Researcher: The target is a Roadblock/LAMTOR2 domain-containing protein from Gemmatimonas.

Target sequence: MATIRDLVNTLRRRDGVDAAVVLGRDGLLIDGTASDALDAEGLAAHVPPMALAAVEMGFAAQRGDFGLMVLEYSRGSVIVTSLSSDAFLLVLLQPEANLATLLYELRRHRAQLSALV

Starting nanobody, numbered sequentially along the chain: QVKLEESGGGSVQAGGSLRLSCAASGHISRDTVVGWFRQVPGKEREGVARIIVRSGTTWYADSVRDRFTISQDNAKNTVYLQMNSLKLEDTAIYYCTLKNVYAGSGVSNYKVWGQGTQVTVSS

Here is the predicted structure of the unmutated complex.
Amino acid sequence: MATIRDLVNTLRRRDGVDAAVVLGRDGLLIDGTASDALDAEGLAAHVPPMALAAVEMGFAAQRGDFGLMVLEYSRGSVIVTSLSSDAFLLVLLQPEANLATLLYELRRHRAQLSALV
Amino acid sequence: QVKLEESGGGSVQAGGSLRLSCAASGHISRDTVVGWFRQVPGKEREGVARIIVRSGTTWYADSVRDRFTISQDNAKNTVYLQMNSLKLEDTAIYYCTLKNVYAGSGVSNYKVWGQGTQVTVSS
Repeated sequence: MATIRDLVNTLRRRDGVDAAVVLGRDGLLIDGTASDALDAEGLAAHVPPMALAAVEMGFAAQRGDFGLMVLEYSRGSVIVTSLSSDAFLLVLLQPEANLATLLYELRRHRAQLSALV
Repeated sequence: QVKLEESGGGSVQAGGSLRLSCAASGHISRDTVVGWFRQVPGKEREGVARIIVRSGTTWYADSVRDRFTISQDNAKNTVYLQMNSLKLEDTAIYYCTLKNVYAGSGVSNYKVWGQGTQVTVSS
């Protein structure tokens, strides 16, 4: 991947991905798309409070830096991962999406993803 | 720009105690982690203790857990490191620093550094 737009497009082409959004630590959208029924900017705005809670857990549990969280809901999953000290990636998945393969790829490419931001 | 100034260093016999202070000039956002690092000459800086300003949640390196305590007094814009049961291997220059809460814990993510204060532990 050479750009943030390339990342977003690649993720959105995967089966079952409803949203792929890159956002800053202020909660503002950097780049991203979502299905017609979803508000990409609204989704982005929820991310910093979630990330802060995850950082707090890492401190309290002595587990180190926040990298990635997965939230499972009755109608799908949400992945939030850190890209850098200033940016996050949000991915929204339908129930049929291959979560395990996506998590593997995100972890495998973490350095390249960090370089984009 | 925030500036940090460490104080409280000095010489102490093994088993003794010291309290380091880190005074900040200017406002520190609540979405900040303040940390203490230490450095032995010829070695890389290592993290010792951290505190999230908003919540007071702390982290400690394994080597100092249960002996050191990081705390804050937000009214005085100051962070403290209470060092008890000091050992010879605690001898180092101690630095106060800060980063945004979302950044990783690597030294390159800390943006503002104090000048350091020497702690020397003797037998």

Modeller: All structures and changes in binding here are computed, not measured.

Researcher: The first round is Arg50Gln in the binder's CDR2, where arginine rests against target Phe59. What happens?

Modeller: The design ranks higher and becomes the parent. Glutamine keeps that contact, though binder Thr57 loses its own with the ring. A shorter, neutral side chain may be easier to bury there.

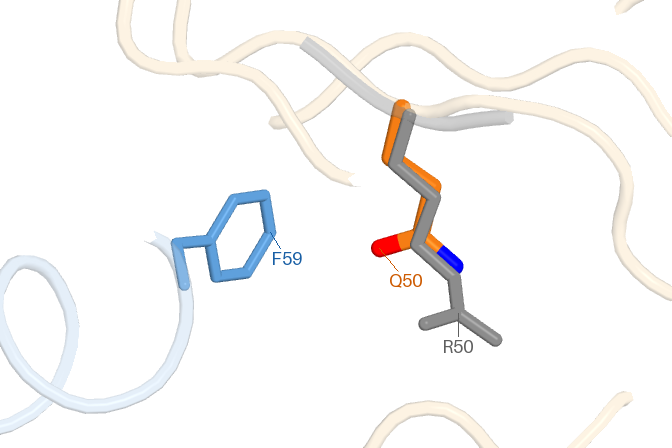
Arg50Gln beside target Phe59, with the old side chain gray, the new one orange and target residues blue. Dashes in these pictures mark polar contacts in a single prediction; only those that persist from model to model count as bonds in the text.

Researcher: What about Asn100Asp in CDR3? The asparagine touches target Arg25 and hydrogen-bonds to the backbone of target Ser85.

Modeller: Predicted binding is reduced. Aspartate forms a salt bridge with Arg25 but loses the backbone bond, probably because it lacks the amide's hydrogen donor.

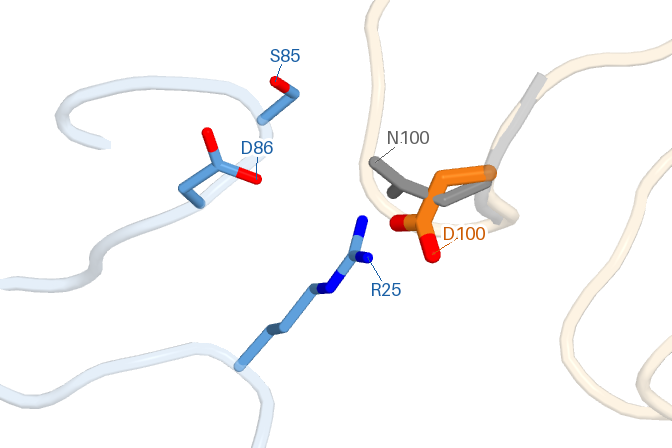
Asn100Asp with target Arg25, Ser85 and Asp86.

Researcher: And Asn100Ser, at the same spot?

Modeller: It ranks far lower. Serine hydrogen-bonds to target Arg25, but seems too short to reach the Ser85 backbone.

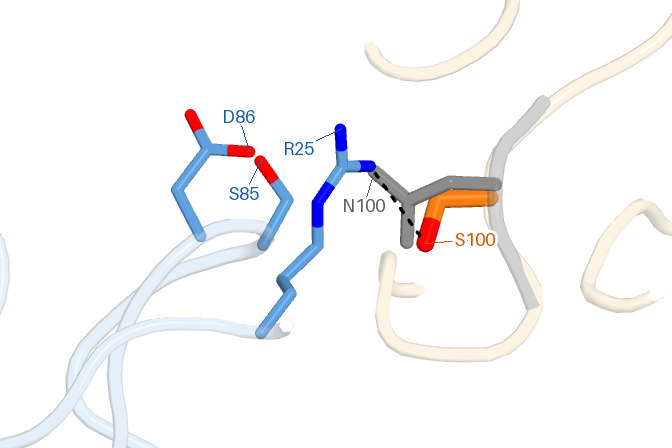
Asn100Ser with target Arg25, Ser85 and Asp86.

Researcher: How does Asn100Tyr compare?

Modeller: The modelled interface deteriorates sharply. Tyrosine lies against target Arg25, while binder Tyr102 loses its packing against target Pro48. All three replacements forfeit the Ser85 bond, suggesting that asparagine's length and amide both matter.

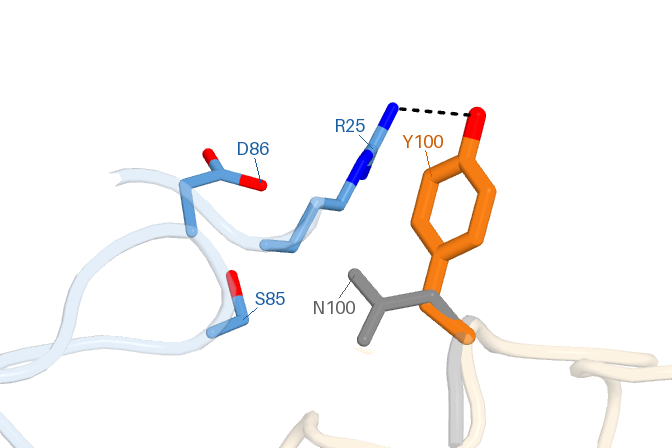
Asn100Tyr with target Arg25, Ser85 and Asp86.

Researcher: Next is Trp59Gln in CDR2. The tryptophan contacts target Phe59 and Gln62, hydrogen-bonding to the latter.

Modeller: This is predicted to bind more tightly, and is carried forward. Glutamine still touches Phe59 and bonds to the backbone of target Gly64. Binder Arg54, Thr57 and Thr58 gain contacts too, so the slimmer side chain may let CDR2 settle closer.

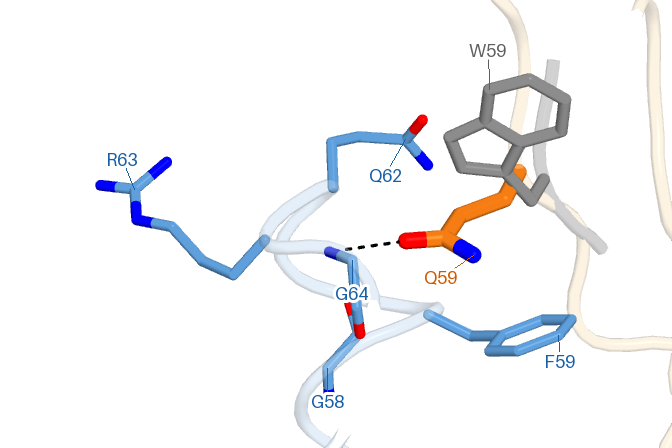
Trp59Gln with target Gly58, Phe59, Gln62, Arg63 and Gly64.

Researcher: Thr57Asp + Ala103Glu? Binder Thr57 hydrogen-bonds to target Glu56 and touches Phe59 and Ala60; binder Ala103 sits against target Ser85.

Modeller: The pair is much less likely to bind, by the model. Asp57 puts negative charge beside Glu56, which loses its hydrogen bonds from binder positions 55 and 57. Glu103 still touches Ser85, but binder Asn100's bond there disappears. Repulsion is plausible, though either edit could contribute.

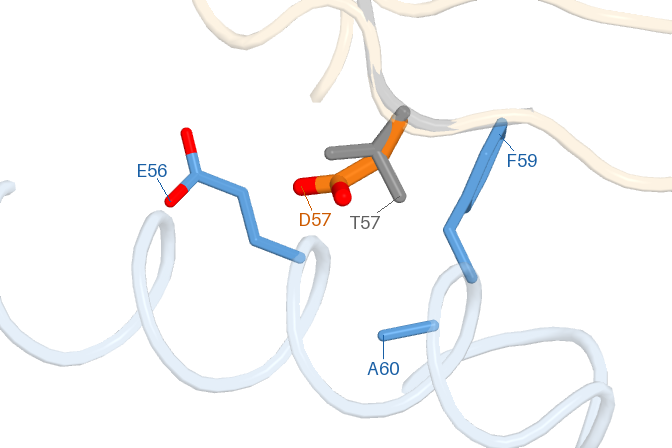
Thr57Asp with target Glu56, Phe59 and Ala60.

Researcher: What does Ile52Val do? This CDR2 isoleucine lies against target Glu56 and Phe59.

Modeller: Predicted binding is greatly reduced. Valine keeps both partners, so the contacts don't explain it. Perhaps the missing carbon leaves a gap.

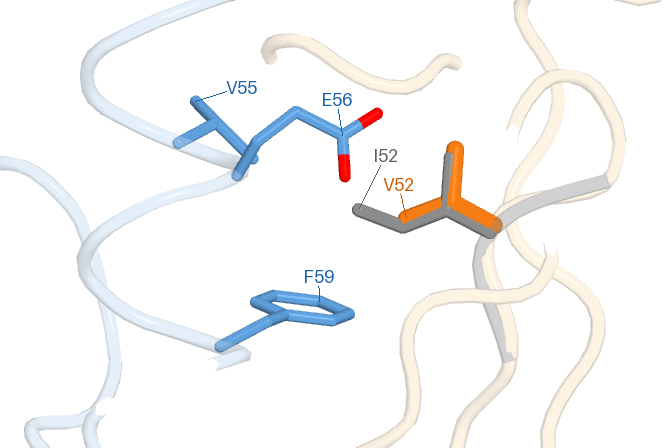
Ile52Val with target Val55, Glu56 and Phe59.

Researcher: Consider Asp31Leu + Gly106Glu. Asp31 in CDR1 grazes target Leu52, and Gly106 in CDR3 has no lasting contact.

Modeller: The modelled interface improves, making this the parent. Leu31 packs against Leu52, while Glu106 lands near the like-charged target Asp65. The hydrophobic pairing is the likelier benefit, but neither edit appears alone.

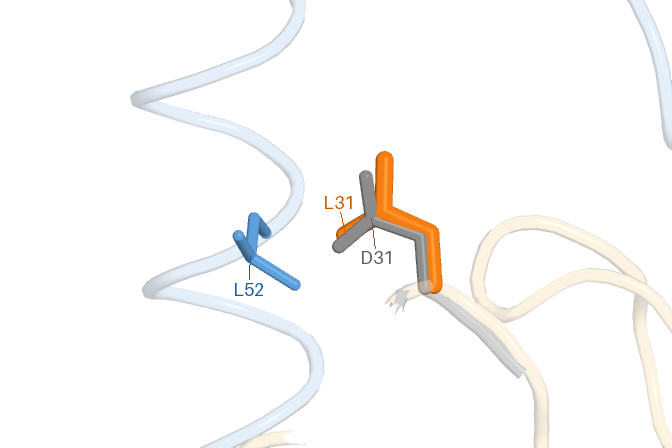
Asp31Leu beside target Leu52.

Researcher: And Ile52Val + Gly104Leu? Ile52 contacts target Glu56 and Phe59, while Gly104 in CDR3 only brushes target Asp65.

Modeller: That ranks far below the parent. Valine keeps its partners and Leu104 meets Asp65, but binder Thr57 loses its bond to Glu56. Ile52Val alone was already costly, so this says little about leucine.

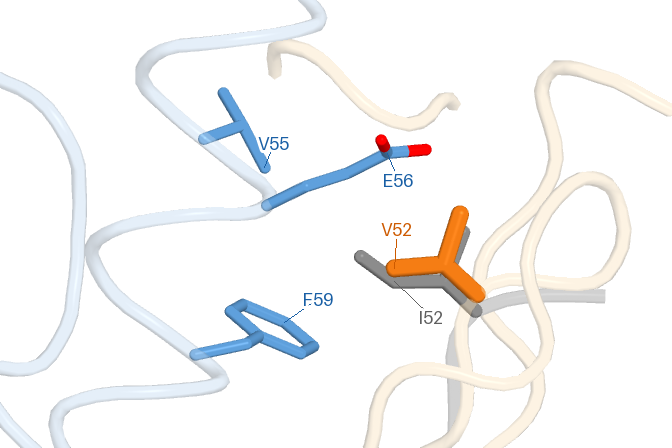
Ile52Val with target Val55, Glu56 and Phe59.

Researcher: What about Val33Gly + Asn109Pro? Val33 in CDR1 leans on target Phe59; Asn109 in CDR3 hardly reaches target Ser85.

Modeller: Binding becomes far less likely, by the model, and the binder cannot be placed reliably. Glycine removes a hydrophobic side chain and proline restricts the backbone; either might be responsible.

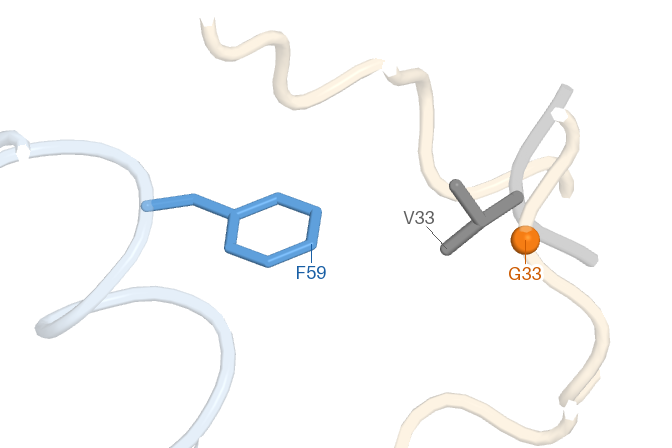
Val33Gly beside target Phe59.

Researcher: And Val33Gln alone, facing that same ring?

Modeller: It is predicted to bind much more weakly. Glutamine still touches target Phe59, but binder Thr58 and Gln59 lose their hydrogen bonds to target Gln62 and Gly64. A longer, polar side chain may displace CDR2.

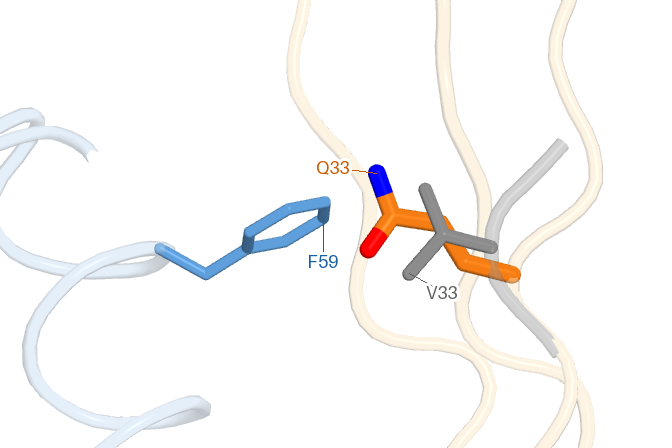
Val33Gln beside target Phe59.

Researcher: How about Thr58His? This CDR2 residue bonds through its backbone to target Gln62.

Modeller: Predicted binding is essentially unchanged, and the parent stays. Binder Gln59 stops packing against Gln62, but the bond survives, presumably because histidine offers the same backbone.

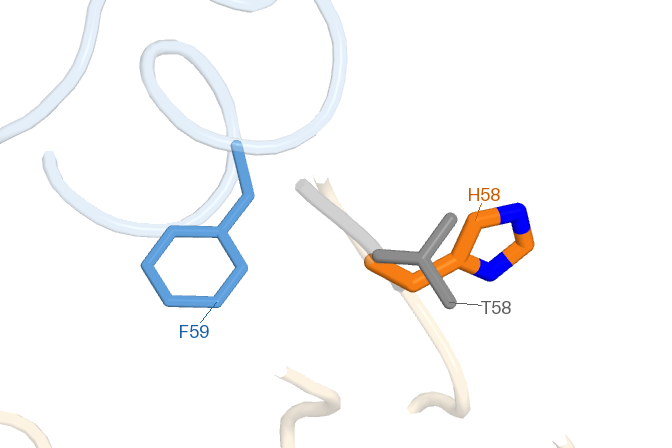
Thr58His near target Phe59.

Researcher: Val101Asp changes a CDR3 residue resting on target Leu52. What follows?

Modeller: A steep fall in the ranking, with no dependable pose. Burying a carboxylate against leucine probably costs hydration and offers no partner in return.

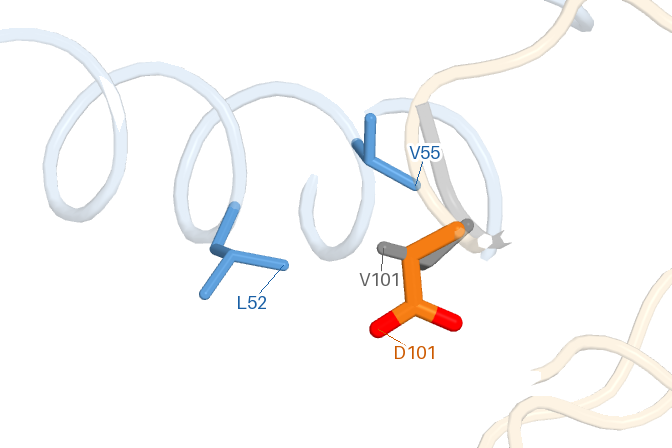
Val101Asp with target Leu52 and Val55.

Researcher: And the reversal, Gln59Trp? The glutamine touches target Phe59, Gln62 and Gly64, bonding to the Gly64 backbone.

Modeller: The modelled interface deteriorates. Tryptophan keeps only Phe59, and binder Tyr60 loses its backbone bond to Gln62. As before, this target loop seems to suit the flexible amide better.

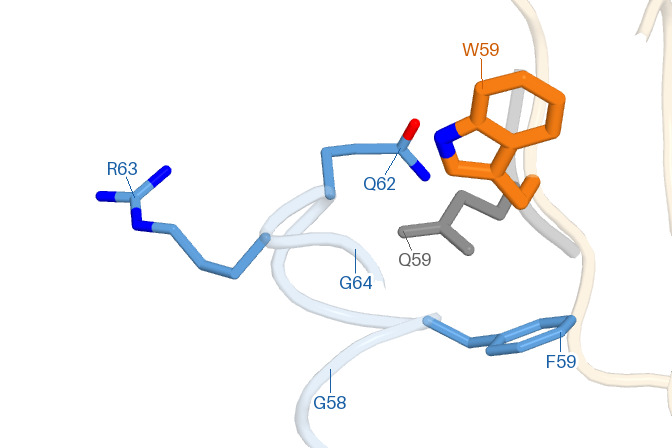
Gln59Trp with target Gly58, Phe59, Gln62, Arg63 and Gly64.

Researcher: Thr58Ala + Gly104Asn? Thr58 has its backbone bond to target Gln62, and Gly104 skims target Asp65.

Modeller: The design is more likely to bind, by the model, and becomes the parent. Ala58 preserves the bond and Asn104 rests against Asp65, although binder Gln59 no longer packs against Gln62. The added contact may help, but the credit can't be divided.

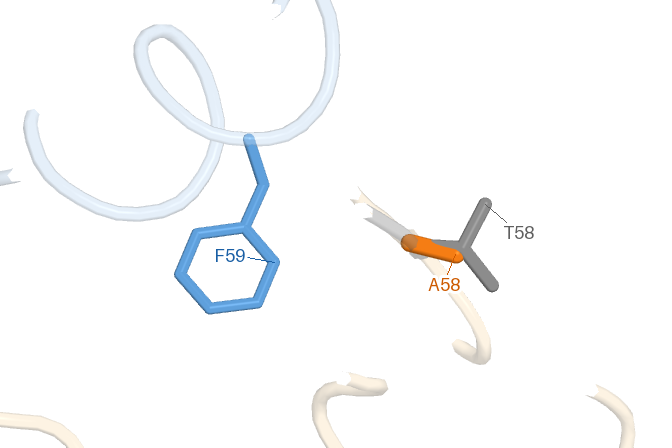
Thr58Ala near target Phe59.

Researcher: What of Gln50Phe + Ala103Thr, whose current residues touch target Phe59 and Ser85, respectively?

Modeller: Predicted binding is sharply reduced. Both contacts persist, but binder Asn100 loses its bond to the Ser85 backbone. That also happens in the round containing Ala103Glu, hinting that position 103 has little room, though Phe50 could be crowding its own site.

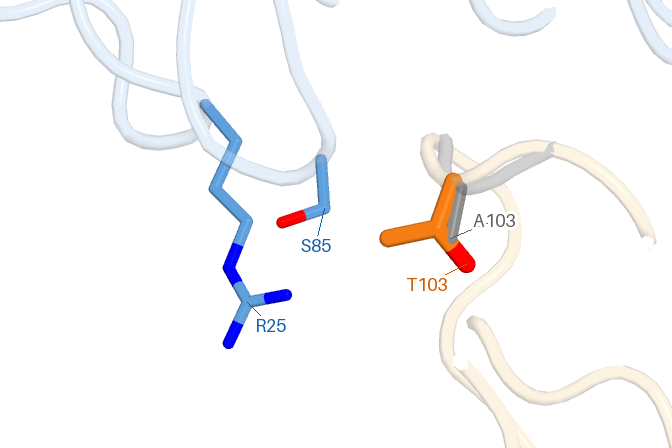
Ala103Thr with target Arg25 and Ser85.

Researcher: And Gln50Gly + Ala58Glu? Gln50 meets target Phe59, and Ala58's backbone bonds to target Gln62.

Modeller: The pair ranks lower. Glu58 retains the bond, but Gly50 scarcely reaches Phe59 and binder Gln59 loses its packing against target Gly64. Lost cover over the ring is a likely cause, though not isolated.

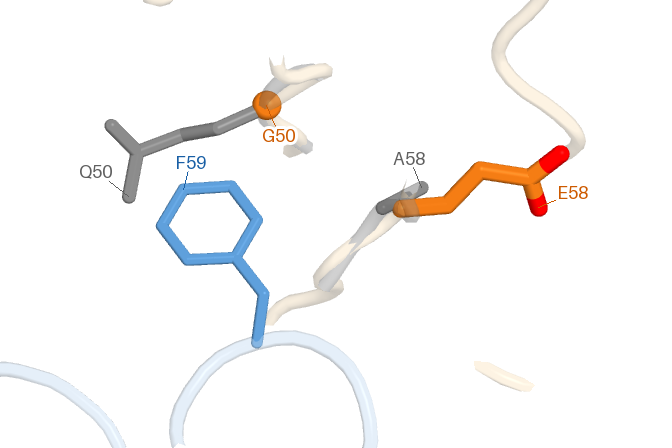
Ala58Glu and Gln50Gly near target Phe59.

Researcher: What happens with Val33Phe + Ser55Asp? Val33 touches target Phe59, and Ser55 in CDR2 hydrogen-bonds to target Glu56.

Modeller: This is predicted to bind far more weakly. Phe33 reaches target Val55 as well as Phe59, but Asp55 faces Glu56 with like charge. Binder Arg65 gains a hydrogen bond to target Gln62, while binder Thr57, Ala58 and Gln59 lose theirs. Bulk, repulsion or both may shift CDR2.

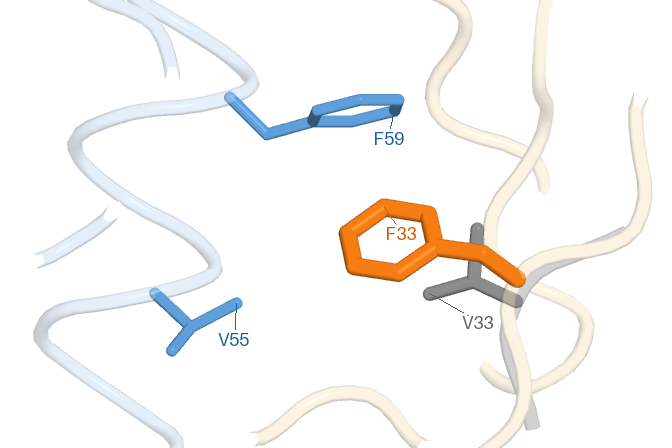
Val33Phe with target Val55 and Phe59.

Researcher: Which design is best overall?

Modeller: The one carrying Asp31Leu + Arg50Gln + Thr58Ala + Trp59Gln + Gly104Asn + Gly106Glu. It ranks far above the start, with a confidently predicted interface.

Its sequence: QVKLEESGGGSVQAGGSLRLSCAASGHISRLTVVGWFRQVPGKEREGVAQIIVRSGTAQYADSVRDRFTISQDNAKNTVYLQMNSLKLEDTAIYYCTLKNVYANSEVSNYKVWGQGTQVTVSS

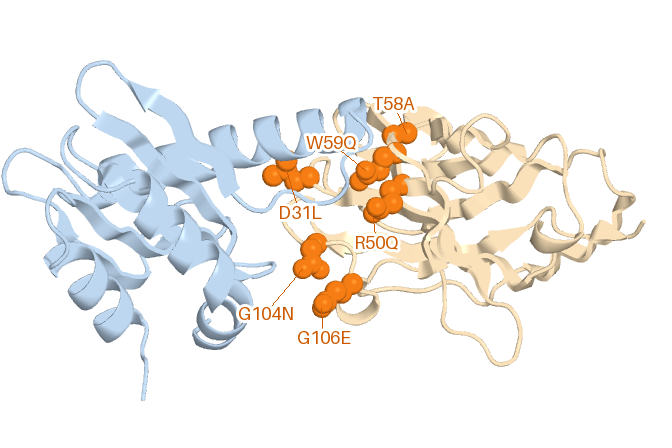
The final complex, with the target pale blue, the binder pale orange and side chains that differ from the start as orange spheres.

Researcher: What does this target want from a binder?

Modeller: The predictions favor closely fitted hydrophobic contacts edged by hydrogen bonds. Around target Phe59, they prefer binder Val33 and Ile52, with glutamines at 50 and 59, the latter also bonding to the target Gly64 backbone. Target Leu52 suits nonpolar partners such as binder Leu31 and Val101. Binder Tyr102, never edited, spans target Arg25, Pro48, Ala51, Leu52 and Phe88.

Among polar contacts, target Glu56 takes hydrogen bonds from binder Ser55 and Thr57 and a salt bridge from Arg54. The target Ser85 backbone favors binder Asn100, with a small Ala103 nearby, and target Asp65 meets binder Asn104 and Ser105. Binder position 58 uses its backbone and appears tolerant.

The predictions argue against shortening binder Ile52, replacing Val33 or Asn100, and placing acids against target Leu52 or, less certainly, Glu56. Even a new salt bridge may not repay a lost backbone hydrogen bond.